The target was MsrA, a bacterial peptide methionine sulfoxide reductase, an enzyme that repairs oxidized methionine in proteins. The site was a patch of helices and loops bearing several aromatic side chains, and the binder was a 75-residue minibinder. All the structures and changes in binding described here were predicted by a computational model, and none was observed in an experiment.

Target sequence: MQNIREIYLAGGCFWGVESFMQRIKGVIKAQSGYANGNTDNPSYQEVCAGSGHAEVVKVTYDANQISLAKLLDYFFKVIDPVSINKQGGDIGIQYRTGIYYTDPQDEPVVTAALAQLQTQFDQPLAVENQMLEQYFPAEEYHQEYLVKNPNGYCHIDIQLMNEILKNQ

Starting binder sequence: MISEEEFVRLFKEARKKMSKEEFLEFVKRYFIDYLDEHVLERFLLELAEVEFTEEDIEAYLRQMYKIYMNQKANR

Predicted complex (target, then binder):
Amino acid sequence: MQNIREIYLAGGCFWGVESFMQRIKGVIKAQSGYANGNTDNPSYQEVCAGSGHAEVVKVTYDANQISLAKLLDYFFKVIDPVSINKQGGDIGIQYRTGIYYTDPQDEPVVTAALAQLQTQFDQPLAVENQMLEQYFPAEEYHQEYLVKNPNGYCHIDIQLMNEILKNQ
Amino acid sequence: MISEEEFVRLFKEARKKMSKEEFLEFVKRYFIDYLDEHVLERFLLELAEVEFTEEDIEAYLRQMYKIYMNQKANR
């Protein structure tokens, strides 16, 4: 019996975040897109030019196989949660961190997860916690980018990803 | 083979000496035969739009170098 849910995660360049999320047991699909910006139907060029969107990954998961809290534990391992508008060497408002939900019942879970994460940092977290306002799928060439281009750019340390996922 | 330090120095000097348009063309010509076109497009867009501090531009250039070396080795 499946319990299909979705969450939208902004953790920097969506090529790397998509690749990581897709490898988590219980995740059915990870799709790259743009969220919570100032315009409708942005192109990649418009997002890079400051349309206000975050690069996000729409994560479709089976809540009977992995809880939202556990999914967020994985997500937190691959972001710098106090970094403002950059992740790794990627700089820009599109690379800000955030957790965007469509179901209001997710808010308490996200809030609790961030409160627990905050105990590890003296600085305020920069991770947005809010409802998804808008989501637009990214261009097809962005989808499964690291599958199509195995030696392509990934802002997340590949060895770190492998180590995190080894124990699942 | 250019070292990471020589690469960073070269690109920082070029960025200071050239107009923005000249610098973006320099970057394009340097990478066009070696990088995936979408990676190059991203570099050009971000170098055109982002206001880098000196610390941030160095970090950015070091990441560009690593990507370049990785993709050059696979060509």

The binder met the target mainly through its third and fourth helices and the adjoining loops. Each variant was made from the parent sequence, meaning the best design up to that point, and compared with it. Edits always refer to binder residues.

When Arg42→Lys, Ile67→Tyr and Ala73→Leu were made together, binding was predicted to be better. In helix 3, Arg42 had lain against the target's Tyr44 and Tyr153 and formed a salt bridge with its Asp90. Lysine kept the bridge and the Tyr153 contact, exchanged Tyr44 for Trp15, and added a hydrogen bond to Tyr95. In helix 4, Tyr67 covered the target's Gly152 as well as Tyr153, plausibly because a flat ring lies well over glycine's exposed backbone. Position 73 made no lasting contact before or after. Nearby, the binder's Glu41 gained a hydrogen bond to the target's Tyr141, and Gln71 replaced Asn70 in bonding to the backbone of the target's Asn151. No single edit could be credited, and all three were carried forward.

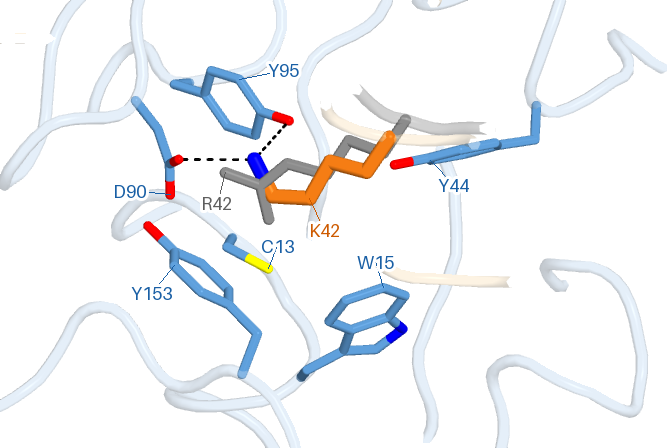
Arg42→Lys among the target's Trp15, Tyr44, Asp90, Tyr95 and Tyr153, with the old side chain in gray, the new one in orange and target residues in blue. In every panel, a dashed line is a polar contact in that particular model; only those that persist from model to model count as bonds in the text.

As a result of Tyr60→Ser, predicted affinity was neither gained nor lost. This helix 4 tyrosine had only grazed the target's Gly89, and serine grazed Gly89 and Ile91, so the ring probably contributed little. The hydrogen bonds from the binder's Glu41 to the target's Tyr141 and from Lys42 to the target's Tyr95 also disappeared, without evident cost. The parent sequence was retained.

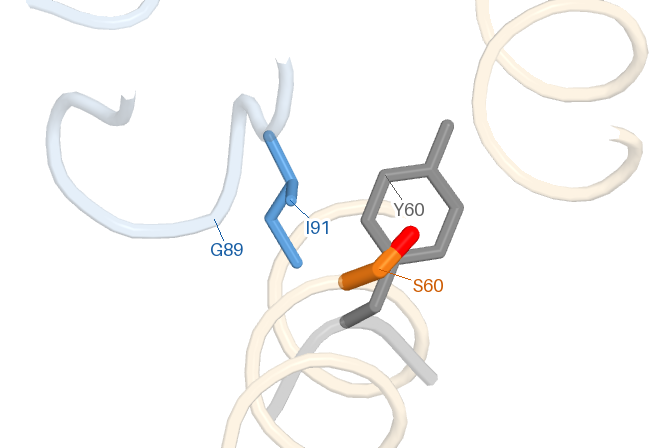
Tyr60→Ser beside the target's Gly89 and Ile91.

Relative to the parent sequence, Glu46→Lys, Glu49→Asp and Gln71→Leu gave a far poorer predicted binder. The model could not place it reliably, so only the old contacts offered clues. In helix 3, Glu46 had rested against the target's Tyr95 and hydrogen-bonded to it, despite the like charge of nearby Asp90. Lysine might have seemed a natural partner for that aspartate, but it could not accept a hydrogen bond. The other edits shortened the side chain touching the target's Ala49 and removed the amide bonded to Asn151. Any of these could have mattered, and none was kept.

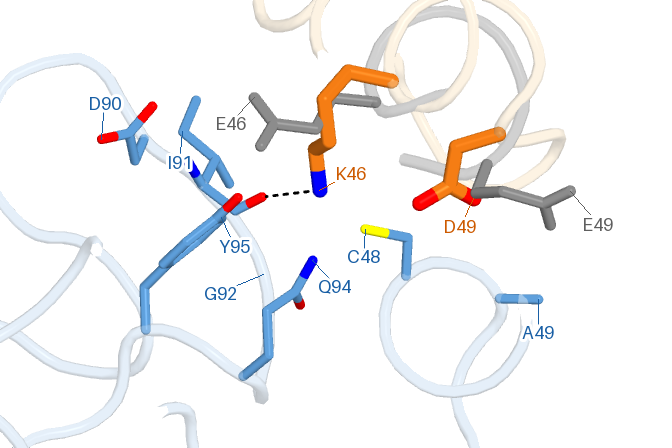
Glu46→Lys and Glu49→Asp near the target's Cys48, Ala49, Asp90, Ile91 and Tyr95.

With Glu41→Gln, Glu46→Asn and Asp56→Pro, binding was likely to be much poorer, and the variant was dropped. No dependable arrangement of the complex emerged. Glu41, in helix 3, had hydrogen-bonded to the target's Gln45 and Tyr141, while asparagine at 46 may have been too short to reach Tyr95. Asp56 had formed a salt bridge with the target's Lys86 and touched Ile91. Proline removed that charge and might also have disturbed helix 4.

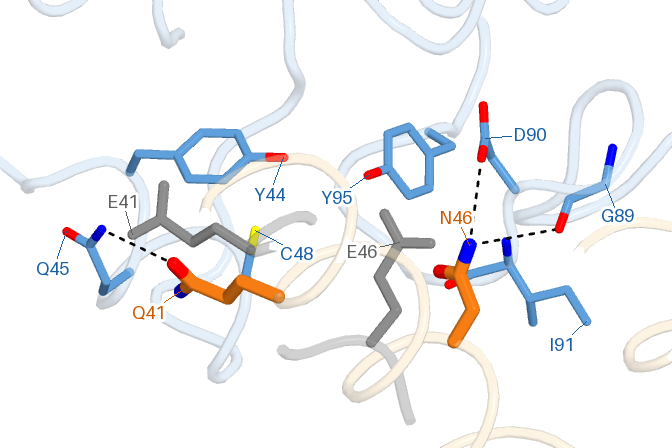
Glu46→Asn and Glu41→Gln with the target's Tyr44, Gln45, Asp90 and Tyr95.

As a result of Glu41→Asp and Lys42→Glu, much of the predicted affinity was lost, and the binder's position became uncertain. A negative charge replaced the lysine that had paired with the target's Asp90, with the binder's Glu46 already close by. Repulsion was a reasonable explanation, although the shorter reach of Asp41 could also have contributed. The parent sequence stood.

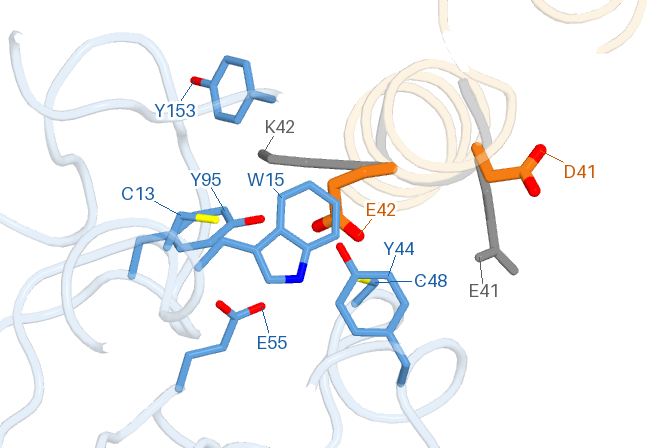
Lys42→Glu and Glu41→Asp, superimposed on the parent's pose, near the target's Trp15, Tyr44, Tyr95 and Tyr153.

Compared with the parent sequence, Asp36→Val and Tyr67→Ser made a much poorer binder in the model, which found no convincing fit. Asp36, in the loop before helix 3, had hydrogen-bonded to the target's Tyr145, something a valine side chain cannot do. Serine at 67 lacked the broad surface that had covered the target's Gly152 and Tyr153. The two losses could not be separated, and both edits were discarded.

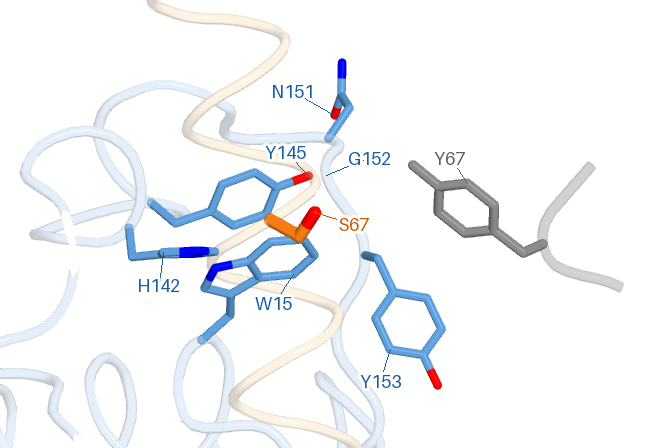
Tyr67→Ser, superimposed on the parent's pose, near the target's Asn151, Gly152 and Tyr153.

When Phe52→Tyr and Gln63→Asn were introduced, binding was expected to be better. Position 52, in the loop between helices 3 and 4, leaned on the target's Ile91 with either ring. In helix 4, the shorter Asn63 still touched the target's Gly89 and hydrogen-bonded to Tyr153, but gave up glutamine's bond to the Gly89 backbone and its packing against Tyr153. These contacts did not explain the gain. The variant became the parent sequence.

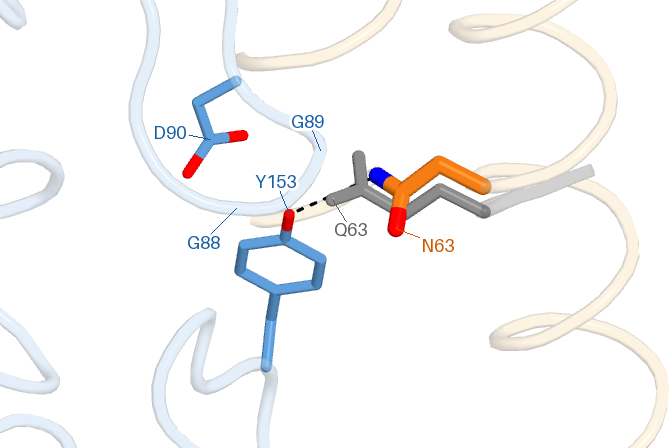
Gln63→Asn beside the target's Gly89, Asp90 and Tyr153.

Following Asp36→Asn and Leu45→Arg, computed affinity fell sharply, and the complex could not be modelled with confidence. Leu45, in helix 3, had nestled against the target's Tyr44, Gln45 and Cys48, where a long, charged arginine may have fitted badly. Asparagine at 36 could in principle still bond to the target's Tyr145, though as a weaker acceptor than aspartate. Neither edit was kept.

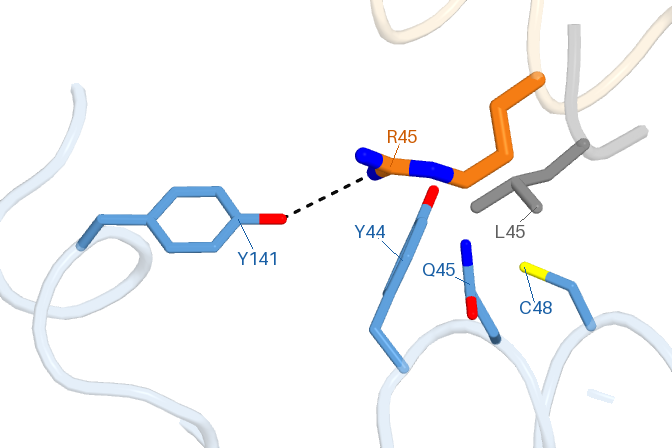
Leu45→Arg among the target's Tyr44, Gln45, Cys48 and Tyr141.

Against the parent sequence, Asp36→Glu, Phe43→Tyr and Glu46→Lys produced a far poorer predicted binder, with no trustworthy placement. The edits lengthened the acid that had bonded to the target's Tyr145, added a hydroxyl to a helix 3 ring lying against Tyr153, and reversed the charge beside Tyr95. Every variant that altered binder position 36 or 46 fared badly, suggesting that both were sensitive, although neither was edited alone. The variant was set aside.

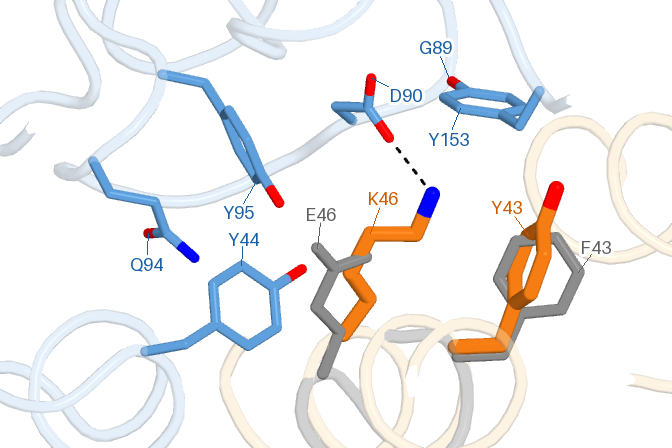
Glu46→Lys and Phe43→Tyr near the target's Asp90, Tyr95 and Tyr153.

With Leu45→Ile, Glu49→Arg and Asn63→Thr, binding was likely to be much poorer, and the model settled on no clear binding mode. Isoleucine and threonine branch close to the backbone, which may have spoiled the fit of position 45 against the target's Tyr44 and of position 63 against Gly89. Arginine put a positive charge where Glu49 had touched the target's small Cys48 and Ala49. The cause remained unresolved, and the parent sequence was unchanged.

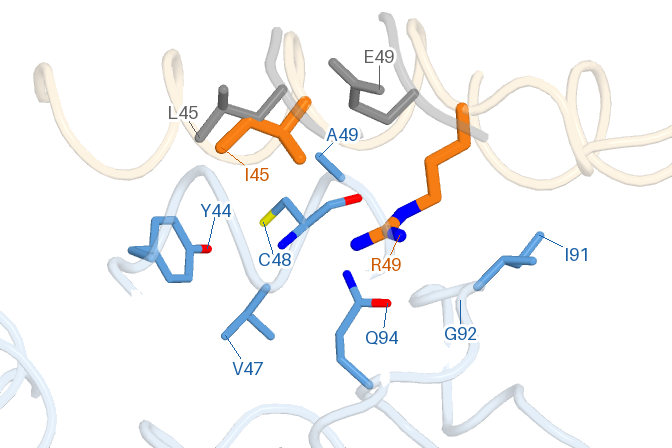
Glu49→Arg and Leu45→Ile, superimposed on the parent's pose, near the target's Tyr44, Cys48 and Ala49.

As a result of Glu41→Ser and Glu49→Gln, predicted affinity was lost. Gln49 touched the target's Cys48 and Ala49 just as glutamate had, whereas Ser41 no longer reached the target, forfeiting the hydrogen bonds to Gln45 and Tyr141. The short serine was thus the likelier cause, though it was not tested separately. Neither edit went forward.

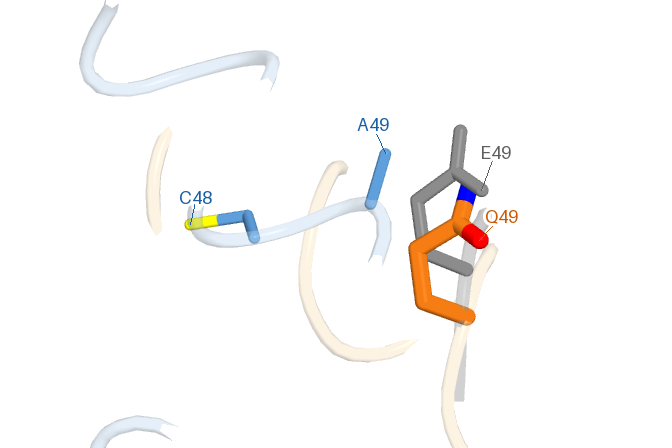
Glu49→Gln beside the target's Cys48 and Ala49.

Relative to the parent sequence, Glu49→Tyr made a better predicted binder, and this time the credit belonged to one edit. Tyrosine met the same target residues, Cys48 and Ala49, but its ring presumably covered their largely nonpolar surface better than a carboxylate had. The binder's Glu41 also exchanged its hydrogen bond to the target's Gln45 for contact with Tyr44. This variant became the parent sequence.

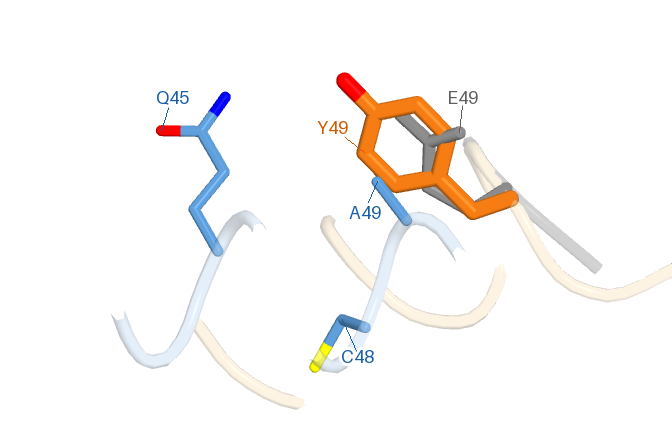
Glu49→Tyr with the target's Gln45, Cys48 and Ala49.

When Leu45→Tyr and Tyr49→His were combined, binding was expected to be poorer. Tyr45 still touched the target's Gln45 and Cys48 but lost Tyr44, as did the binder's Glu41, which bonded to Gln45 again. His49 kept the contacts with the target's Cys48 and Ala49, using a smaller, more polar ring. Either edit could have loosened the packing, and the parent sequence was retained.

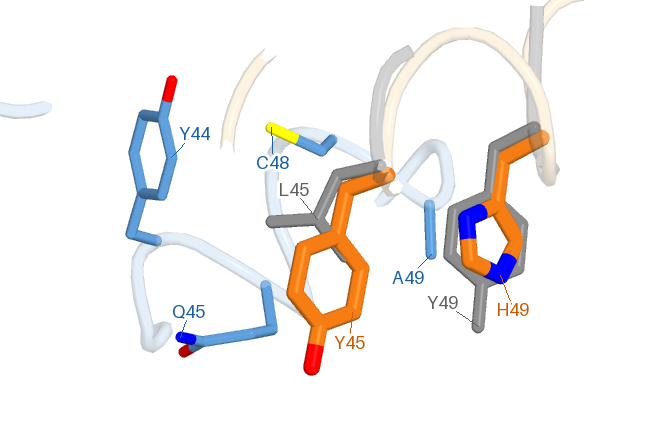
Leu45→Tyr and Tyr49→His against the target's Tyr44, Gln45, Cys48 and Ala49.

After Val50→Asn, computed affinity was essentially unchanged. This loop valine had only brushed the target's Ile91, whereas asparagine hydrogen-bonded to that residue's backbone, and the binder's Tyr49 gained a bond to the target's Gln45. Such bonds may merely replace those that polar groups already make with water. The edit was not adopted.

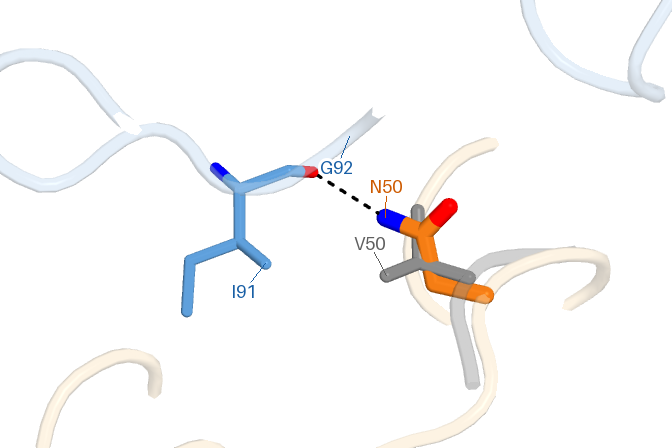
Val50→Asn beside the target's Ile91 and Gly92.

Compared with the parent sequence, Asn63→Leu gave an equivalent predicted binder. Leucine lost the Gly89 contact and the hydrogen bond to the target's Tyr153, but lay against that tyrosine instead, while several neighbouring contacts rearranged. Nonpolar packing apparently could substitute for the bond here. The parent sequence stayed as it was.

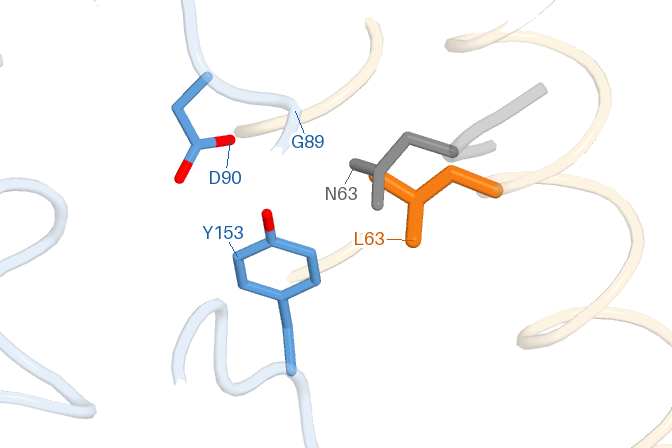
Asn63→Leu near the target's Gly89, Asp90 and Tyr153.

The best design overall therefore carried Arg42→Lys, Glu49→Tyr, Phe52→Tyr, Gln63→Asn, Ile67→Tyr and Ala73→Leu. It was predicted to bind far better than the starting design, with a confidently modelled interface.

Final binder sequence: MISEEEFVRLFKEARKKMSKEEFLEFVKRYFIDYLDEHVLEKFLLELAYVEYTEEDIEAYLRNMYKYYMNQKLNR

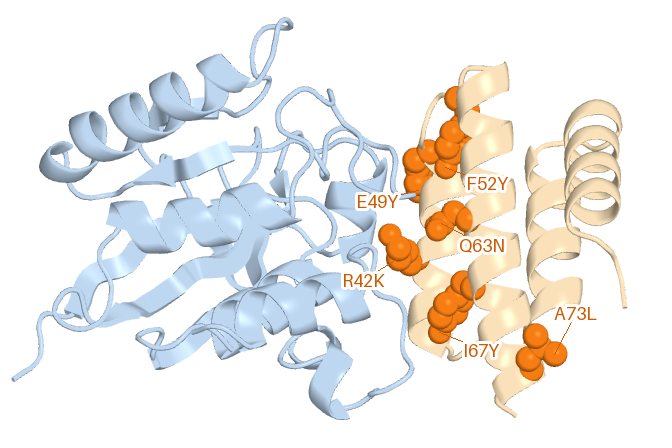
The whole final complex, with the target in pale blue, the binder in pale orange and the side chains that differ from the start as orange spheres.

Taken together, the predictions favored a binder whose third helix carried most of the interface. That meant a lysine at 42 to pair with the target's Asp90, a leucine at 45 against Tyr44, Gln45 and Cys48, and a tyrosine at 49 over Cys48 and Ala49, the only gain traced to a single edit. The binder's His38, Val39 and Phe43 lay along the target's aromatic Trp15, Tyr141 and Tyr153, and its Asp36, Glu41 and Glu46 hydrogen-bonded to Tyr145, Tyr141 and Tyr95, respectively. Beyond that helix, the favored design had a ring at 52 against the target's Ile91, an acid at 56 for Lys86, a ring at 67 over Gly152 and Tyr153, and an amide at 71 for the Asn151 backbone. Binder positions 50, 60 and 63 each tolerated a change of character.

The predictions argued against reversing the charge at binder position 42 or 46, replacing Asp36 or Leu45, shortening the side chain at 41 or 67, and placing proline at 56. Each warning came from variants with several edits, so these were likely hazards whose individual costs remained unknown.